# Minibinder mutations at the interface with a rosid pentacotripeptide-repeat region

Target, the pentacotripeptide-repeat region of a PRORP domain-containing protein from rosids: MDRTKCLPDRHTYNMVLKLLIRIGRFDRATEMWEGMSERKFYPAVATYTVMIHGLVRKKGKLEEACRYFEMMVDDGIPPYSTTVEMLRNRLVGWGQMDVVDVLAGKMERSSSCKVREMAVEMRGRRRRVRRRSEGSEDEDSELERETYE

Starting design, a 67-residue minibinder: SAELERKRRALGRLLAFFERVLKKYFPDDDDSFDFGSAENQAVIKESDEKIDAYIETLDEVKAMEAQ

This is the structural model for those sequences.
């Protein structure tokens, strides 16, 4: 539904950011990101995801992807499992386990319990540690995310 | 105001353009876009120009709404 105010919301920002990333204009995507707060738009999970996924796939952009991931964690926004997996796999592939440990530690210190839960995936657990098999099936079983591809 | 509404409609048309480009040339999970194609370079150029127009119009609308 349209509103009398057609102001862009985070959804419209995400679309423009995605397009900038996909056409290779990373410099402009960064500019647009930096201008969001001046326009009173604040990133959400999809906004971070667009930036991180686009940067992680480009050679030479891995450190920048990590900076967006850190901001996402600092904002208390839980990343998708696919985002964690992509970032971890690239860091491991480049031998940067120290960065993986730093990011996982940051996630573990988050006040968001969902962010803390995702730290397990950052540390390399491919399967959800759920209480299915062992140890804890009668524990508070928030069902696990079962995205272990 | 009529000017504000015209600018808001222009933003809507630009967003529709971005949706069409993403759907046609950049479907999810597909990295097959050929940056060497002349057709695709024209898509990039037009997209880049329309993003400029979007940002400029957005800033103008924000300034008008702040009054």
């Amino acid at each position: 539904m349209d509103r009398t105010k057609c102001l862009p919301d985070r959804h419209t920002y995400n679309m423009v950011l995605k397009l900038l990333i996909r056409i290779g204009r990373f410099d402009r995507a960064t500019e647009m990101w930096e201008g969001m707060s001046e326009r009173k738009f604040y990133p959400a999970v999809a906004t971070y995801t667009v930036m991180i996924h686009g940067l992680v796939r480009k050679k030479g952009k891995l450190e920048e992807a990590c900076r967006y991931f850190e901001m996402m964690v600092d904002d208390g926004i839980p990343p998708y499992s696919t985002t964690v997996e992509m970032l971890r796999n690239r860091l491991v592939g480049w031998g940067q386990m120290d960065v993986v440990d730093v990011l996982a530690g940051k996630m573990e210190r988050s006040s968001s319990c969902k962010v803390r839960e995702m730290a397990v995936e950052m540390r390399g657990r491919r399967r959800r540690v759920r209480r299915r098999s062992e140890g804890s099936e009668d524990e508070d079983s928030e069902l696990e995310r079962e995205t272990y591809e | 105001s009529a000017e504000l509404e015209r600018k808001r409609r222009a933003l809507g048309r630009l967003l529709a353009f971005f949706e069409r480009v993403l759907k046609k040339y950049f479907p999810d999970d597909d990295d097959s876009f050929d940056f060497g194609s002349a057709e695709n370079q024209a898509v990039i150029k037009e997209s880049d120009e329309k993003i400029d127009a979007y940002i400029e119009t957005l800033d103008e609308v924000k300034a008008m709404e702040a009054q």

The target site is a helical hydrophobic strip formed by Met15, Val16, Leu19, Leu20 and Ile23, with the basic Lys18, Arg22, Arg25, Arg28 and Arg39 around it. The binder meets it with two helices and their connecting loop. All structures and binding outcomes are predictions from modelled interfaces, not measurements.

Each mutant is made from the reference, the best design so far, and compared with it. Mutations are always in the binder, and target residues are identified as such.

## The helical face and connecting loop

The first mutant has lysine in place of Leu15, tyrosine in place of Phe18 and tyrosine in place of Leu58, and it scores far below the reference. In helix 1, Leu15 normally meets target Thr12 and Met15, while Phe18 covers target Met15, Val16 and Leu19. Leu58, in helix 2, rests against target Pro8. The mutant cannot be placed reliably on the target, so its contacts are unknown and no single mutation can be blamed.

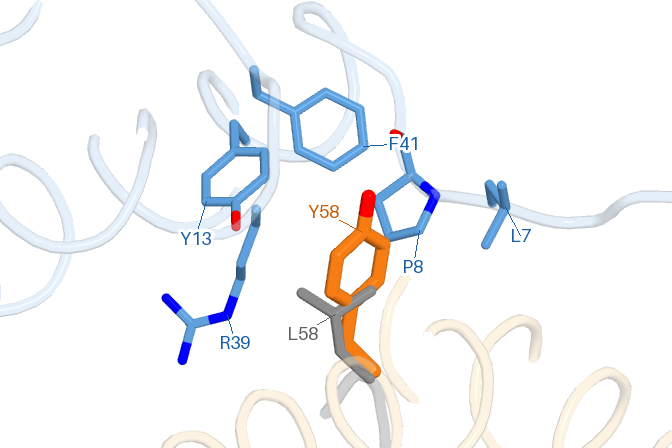
Tyrosine in place of Leu58, laid onto the reference pose near target Leu7, Pro8, Tyr13, Arg39 and Phe41, with the old side chain gray, the new one orange and target residues blue. Throughout, dashed lines are the polar contacts of just the one model drawn; a bond that most other predictions lack is treated as absent in the text.

Aspartate in place of Phe26 is predicted to weaken binding. This loop phenylalanine lies across target Leu19, Arg22 and Ile23, whereas aspartate only grazes the arginine. Val21 gains contact with target Leu19, and Tyr25 and Pro27 form backbone hydrogen bonds to target Arg22 and Arg57, respectively. These gains apparently do not replace the ring's nonpolar coverage.

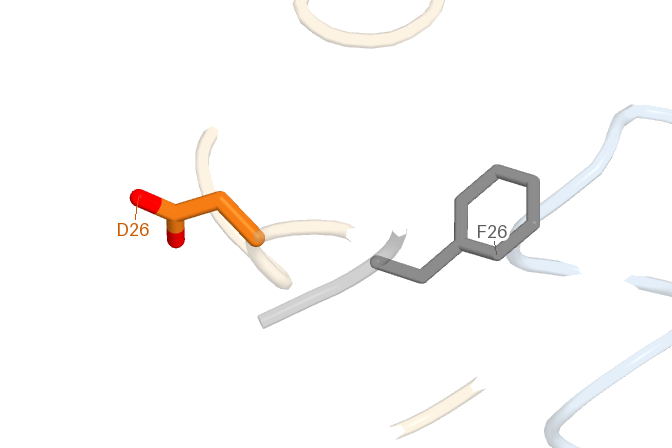
Aspartate in place of Phe26, with the old binder laid onto the new pose.

With asparagine in place of Glu5, glutamine in place of Asp31 and phenylalanine in place of Ile44, predicted binding is much weaker. Position 5 in helix 1 has no lasting target contact in either form. Neutral Gln31 gives up the loop's salt bridge to target Arg22. Position 44 in helix 2 still meets target Ile23, but Phe26 loses target Leu19. Either lost charge or added bulk could contribute.

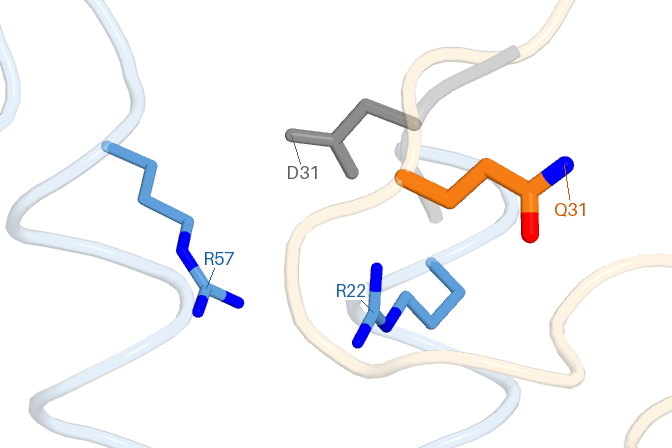
Glutamine in place of Asp31, with target Arg22 and Arg57.

## The interface rim

A mutant with tyrosine in place of Arg8, serine in place of Phe35 and lysine in place of Glu65 is predicted to bind worse. In helix 1, Tyr8 settles against target Leu7, where arginine only brushes target Lys5 and Cys6. Position 65 in helix 2 remains marginal. In the loop, the small, polar Ser35 loses phenylalanine's contact with target Ile23, a plausible cost. Asp31 also gains a salt bridge to target Lys58, while Lys62 stops resting against target Arg39.

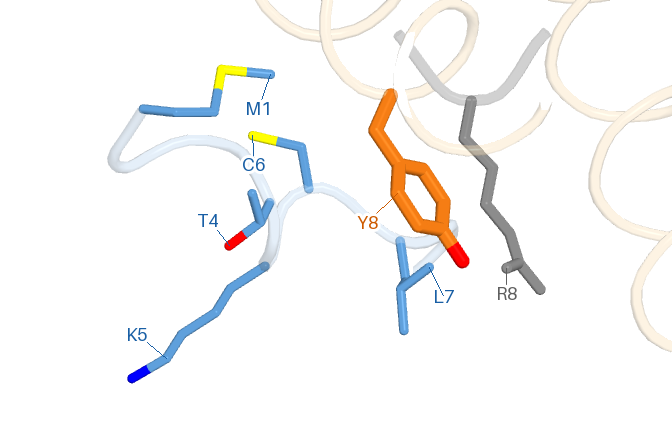
Tyrosine in place of Arg8, with target Met1, Thr4, Lys5, Cys6 and Leu7.

Leucine in place of Arg8 leaves predicted binding about the same. Leucine sits more firmly against target Cys6 than arginine does, and Ile55 picks up target Met32. Extra nonpolar contact at this rim seems to count for little.

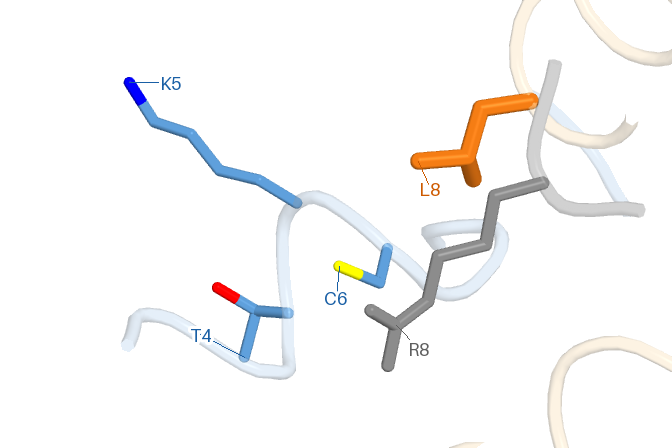
Leucine in place of Arg8, with target Thr4, Lys5 and Cys6.

## The central hydrophobic strip

For tryptophan in place of Ile51, the predicted effect is strongly negative. From helix 2, isoleucine fits against target Val16, Leu19 and Leu20. The mutant has no dependable bound model, but a likely explanation is that the indole ring is too large for this space, despite being hydrophobic.

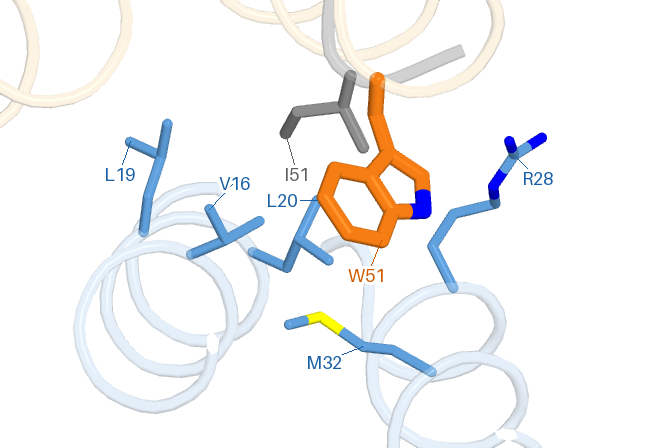
Tryptophan in place of Ile51, with target Val16, Leu19, Leu20, Arg28 and Met32.

On its own, phenylalanine in place of Ile44 scores far below the reference. Both side chains reach target Ile23, but in the mutant Phe26 loses target Leu19 and Ile23. The added ring probably crowds the loop off the strip. This mutation could therefore account for the large loss in the earlier mutant that contains it.

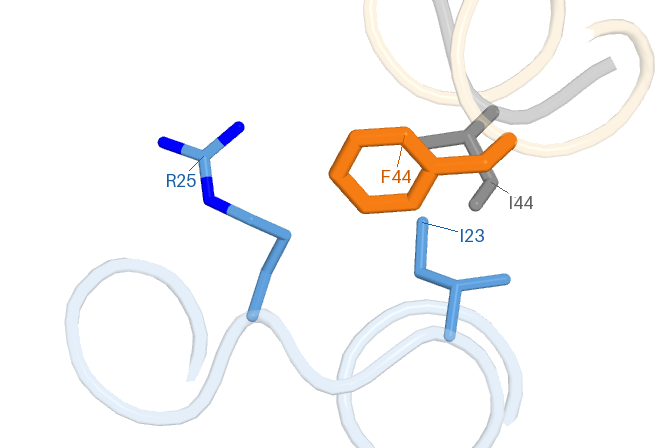
Phenylalanine in place of Ile44, with target Ile23 and Arg25.

Together, tyrosine in place of Leu22, tryptophan in place of Asp28 and glutamate in place of Asp48 are predicted to weaken binding greatly. Leu22, in helix 1, nestles among target Met15, Lys18 and Leu19. Asp28 in the loop pairs with target Lys18, and Asp48 in helix 2 with target Arg25 and Arg28. Crowding at position 22 and lost charge at position 28 are possible causes, although the mutant's placement is too uncertain to tell.

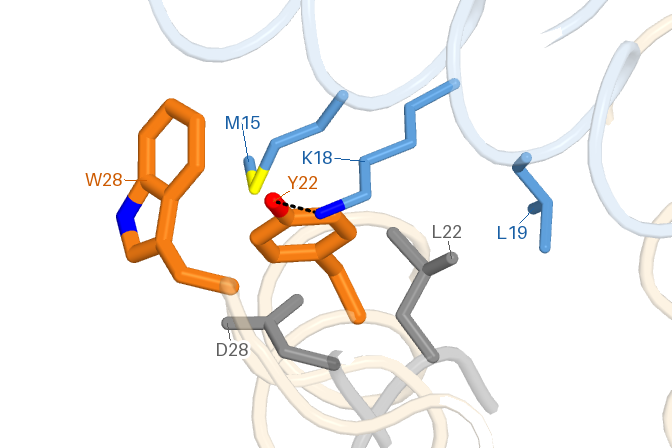
Tyrosine in place of Leu22 and tryptophan in place of Asp28, with target Met15, Lys18 and Leu19.

## The loop and the basic border

Predicted binding is far weaker with asparagine in place of Phe26, aspartate in place of Pro27 and valine in place of Leu58. Asp27 turns a faint contact with target Arg22 into a salt bridge, and Tyr25 also engages that arginine. However, Asn26 loses target Leu19 and Ile23, and the shorter Val58 loses target Pro8. As with Asp26, new contacts nearby seem a poor exchange for the ring.

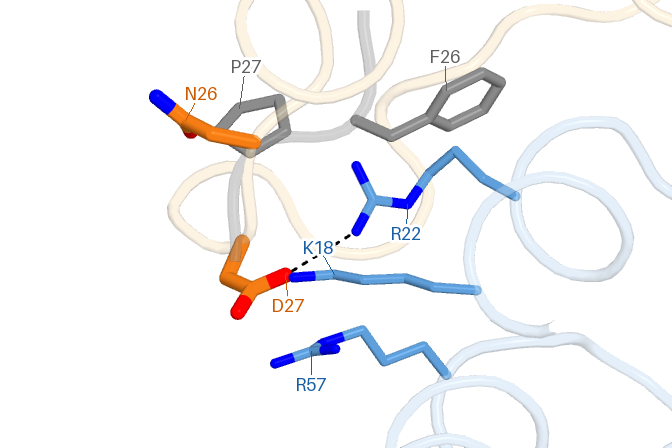
Asparagine in place of Phe26 and aspartate in place of Pro27, with the old binder laid onto the new pose near target Lys18, Arg22 and Arg57.

The mutant with leucine in place of Arg8, tryptophan in place of Phe26 and tyrosine in place of Asp48 scores below the reference. Trp26 keeps target Leu19 and Arg22 but misses target Ile23. Tyr48 lies against target Arg25 and Arg28 without aspartate's salt bridges. Asp29 and Asp31 gain salt bridges, while Tyr54 loses target Val16. Since Leu8 alone is neutral, the cost probably comes from position 26, position 48 or both.

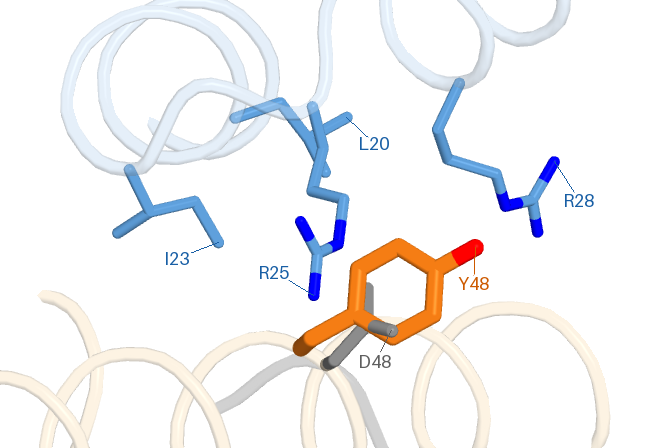
Tyrosine in place of Asp48, with target Leu20, Ile23, Arg25 and Arg28.

Alanine in place of Asp30, aspartate in place of Phe35 and aspartate in place of Glu65 have a negative predicted effect. Position 30 loses its backbone hydrogen bond to target Arg22, and position 35 leaves target Ile23, although Asp65 gains a salt bridge to target Arg3. Both mutants with a polar residue at position 35 thus fall short, which suggests that the ring matters without isolating its effect.

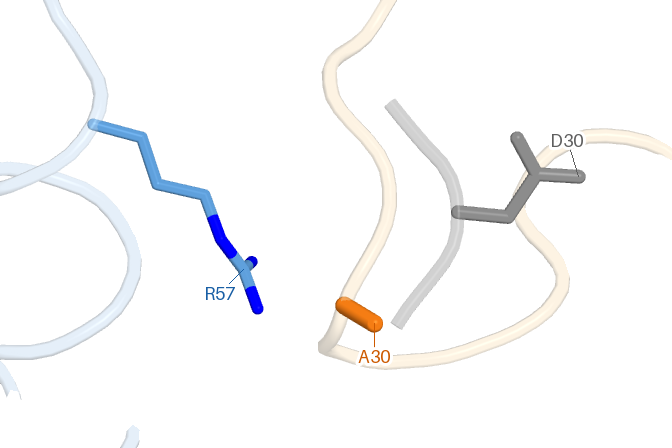
Alanine in place of Asp30, with the old binder laid onto the new pose near target Arg57.

## Along helix 1

Glutamate in place of Arg8 scores about level with the reference. It only skims target Cys6, much as arginine does, and Tyr54 loses target Val16. Tolerance of both leucine and a reversed charge suggests that position 8 contributes little.

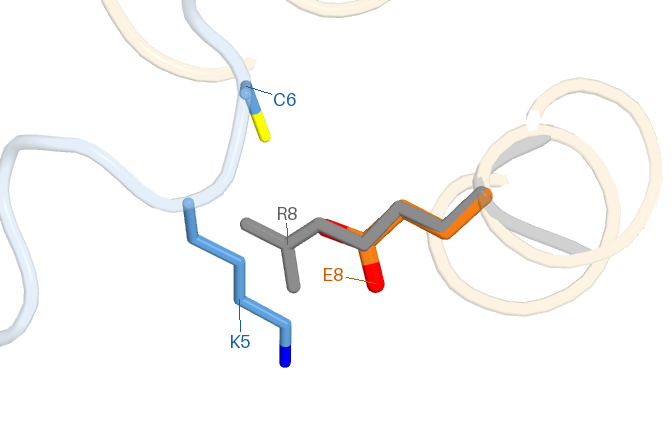
Glutamate in place of Arg8, with the old binder laid onto the new pose near target Lys5 and Cys6.

With phenylalanine in place of Leu22, leucine in place of Asp31 and asparagine in place of Asp52, the design is predicted to bind far worse. No trustworthy pose emerges. The mutations remove the charges that pair with target Arg22 and Arg28, and enlarge the side chain facing target Met15, Lys18 and Leu19. Both aromatic replacements of Leu22 accompany large losses, but each comes with the removal of acidic partners for the target.

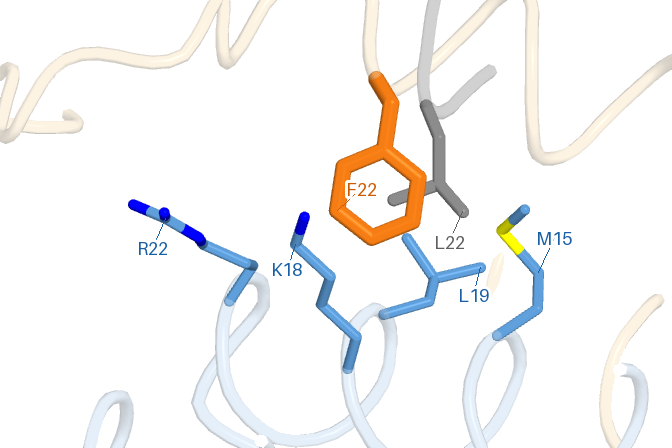
Phenylalanine in place of Leu22, with target Met15, Lys18, Leu19 and Arg22.

Proline in place of Leu11 is predicted to strengthen binding, and this mutant becomes the reference. Leucine has no persistent target contact, and proline only brushes target Asp9 and Thr12. Elsewhere, Phe18 gains target Thr12, Ile55 gains target Met32, and Asp28 forms a backbone hydrogen bond to target Arg57, while Asp48 loses one to target Arg28. Proline usually disturbs a helix and may shift how this one sits, but its own contacts do not explain the gain.

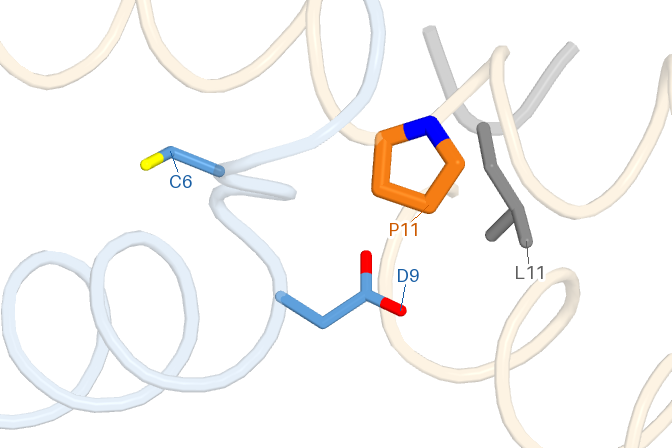
Proline in place of Leu11, with target Cys6 and Asp9.

Lysine in place of Leu15, alanine in place of Glu19 and leucine in place of Asp48 together score above the Pro11 reference, and all three are carried forward. Lys15 keeps leucine's contacts with target His11 and Met15 and adds a salt bridge to target Asp9, a role suited to a long aliphatic chain with a charged tip. Ala19 largely withdraws from target Met15. Leu48 trades salt bridges with target Arg25 and Arg28 for nonpolar contact with target Ile23, and the bridge from Asp31 to target Arg22 reappears.

No one mutation can be credited. Still, lysine is tolerated at position 15 here, which hints that the tyrosines are the liability in the first mutant, although the background differs.

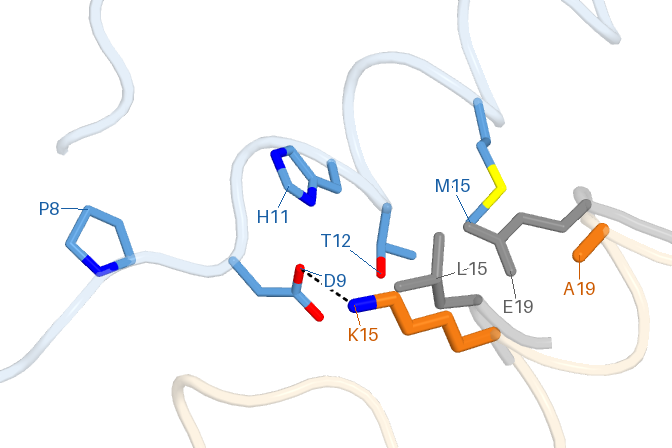
Lysine in place of Leu15 and alanine in place of Glu19, with target Pro8, Asp9, His11, Thr12 and Met15.

## Along helix 2

Predicted binding hardly changes with valine in place of Ile44, valine in place of Glu56 and asparagine in place of Lys62, so the reference stands. Val44 retains target Ile23, suggesting that a smaller branched side chain fits where phenylalanine does not. Position 56 stays clear of the target. Lys62, which in this reference forms a salt bridge with target Glu38, gives way to an asparagine that only grazes target Arg39.

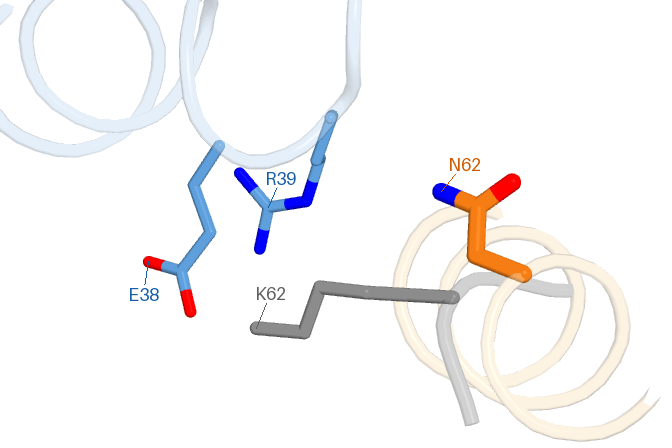
Asparagine in place of Lys62, with target Glu38 and Arg39.

Alone, valine in place of Glu56 has an essentially neutral predicted effect and is not kept. Neither side chain holds a contact with the target, consistent with a position outside the interface.

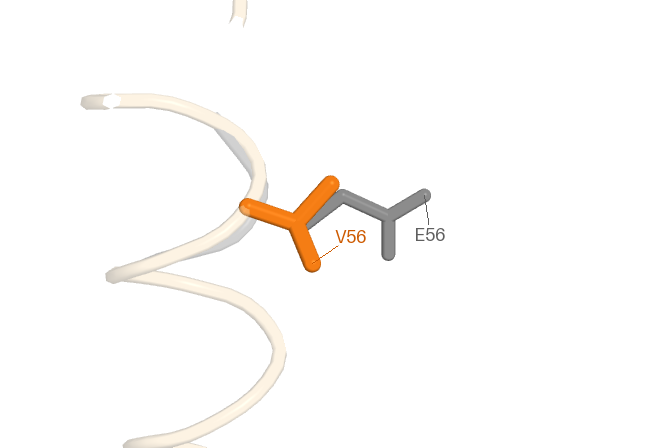
Valine in place of Glu56, with the old binder laid onto the new pose.

A mutant carrying leucine in place of Phe26, asparagine in place of Asp31 and methionine in place of Leu48 is predicted to bind worse. Leu26 keeps its contacts with target Arg22 but loses target Leu19 and Ile23, and Asn31 loses the salt bridge to that arginine. Met48 extends beyond target Ile23 to target Leu20, Arg25 and Arg28. The losses in the loop may outweigh this broader reach.

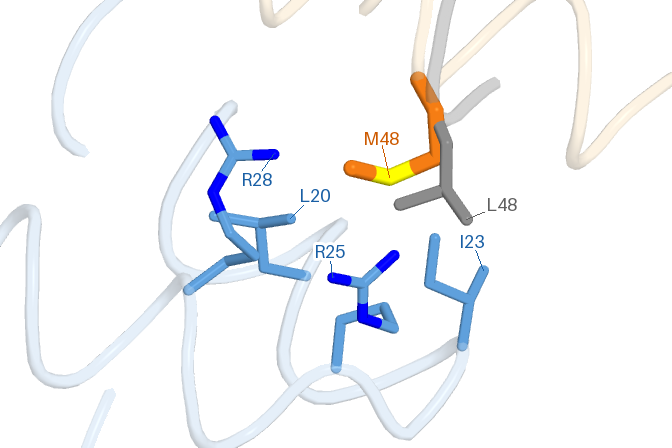
Methionine in place of Leu48, with target Leu20, Ile23, Arg25 and Arg28.

With leucine in place of Pro11, valine in place of Ile55 and asparagine in place of Lys62, predicted binding is stronger, and the mutant becomes the reference. Position 11 has no stable target contact in either design, and Val55 meets target Met32 as isoleucine does. Asn62 gives up the bridge to target Glu38, Tyr54 loses a hydrogen bond to the backbone of target Tyr13, and Leu58 loses target Arg39. These contacts do not explain the gain. Because proline is favored over leucine in the starting design, its value may depend on the surrounding sequence, or the other mutations may outweigh its removal.

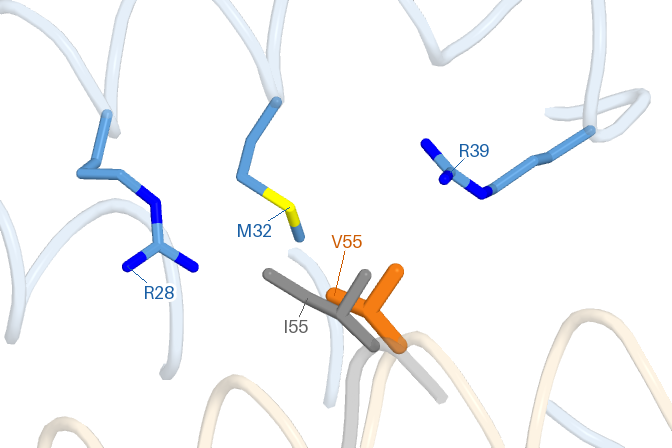
Valine in place of Ile55, with target Arg28, Met32 and Arg39.

## The whole interface

This last mutant is the best overall and is predicted to bind far better than the start, with a confidently modelled interface. It differs from the start at Lys15, Ala19, Leu48, Val55 and Asn62.

Final design: SAELERKRRALGRLKAFFARVLKKYFPDDDDSFDFGSAENQAVIKESLEKIDAYVETLDEVNAMEAQ

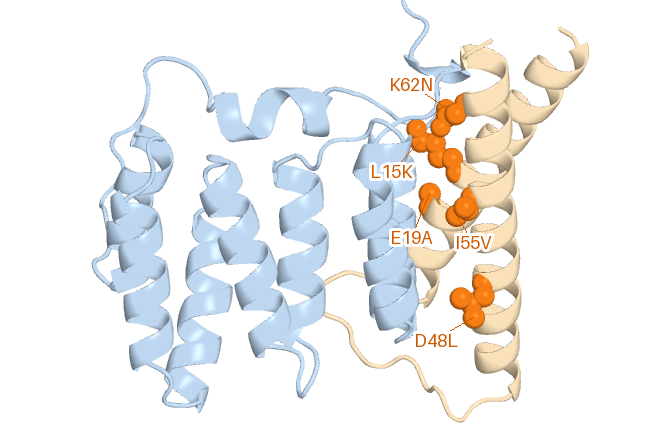
The final complex, with the target pale blue, the binder pale orange and side chains that differ from the start as orange spheres.

The predictions favor closely sized nonpolar side chains over the target's hydrophobic strip. Phe18 and Leu22 cover target Met15 and Leu19, and Ile51 fits against target Val16, Leu19 and Leu20. Phe26, Phe35, Ile44 and Leu48 surround target Ile23, while Tyr54, Val55 and Leu58 extend the contact to target Tyr13, Met32 and Pro8.

Around this core, the favored design supplies complementary charges. Asp28 pairs with target Lys18, Asp31 with target Arg22 and Arg57, Asp52 with target Arg28, Asp59 with target Arg39, and Lys15 with target Asp9. Salt bridges at positions 48 and 62 appear dispensable, and positions 8 and 56 tolerate the single mutations tried.

The predictions most clearly disfavor large aromatic side chains at positions 44 and 51 and the replacement of Phe26. With less certainty, because the mutations come in groups, they also argue against aromatic residues at position 22, polar residues at position 35 and loss of the negative charge at position 31.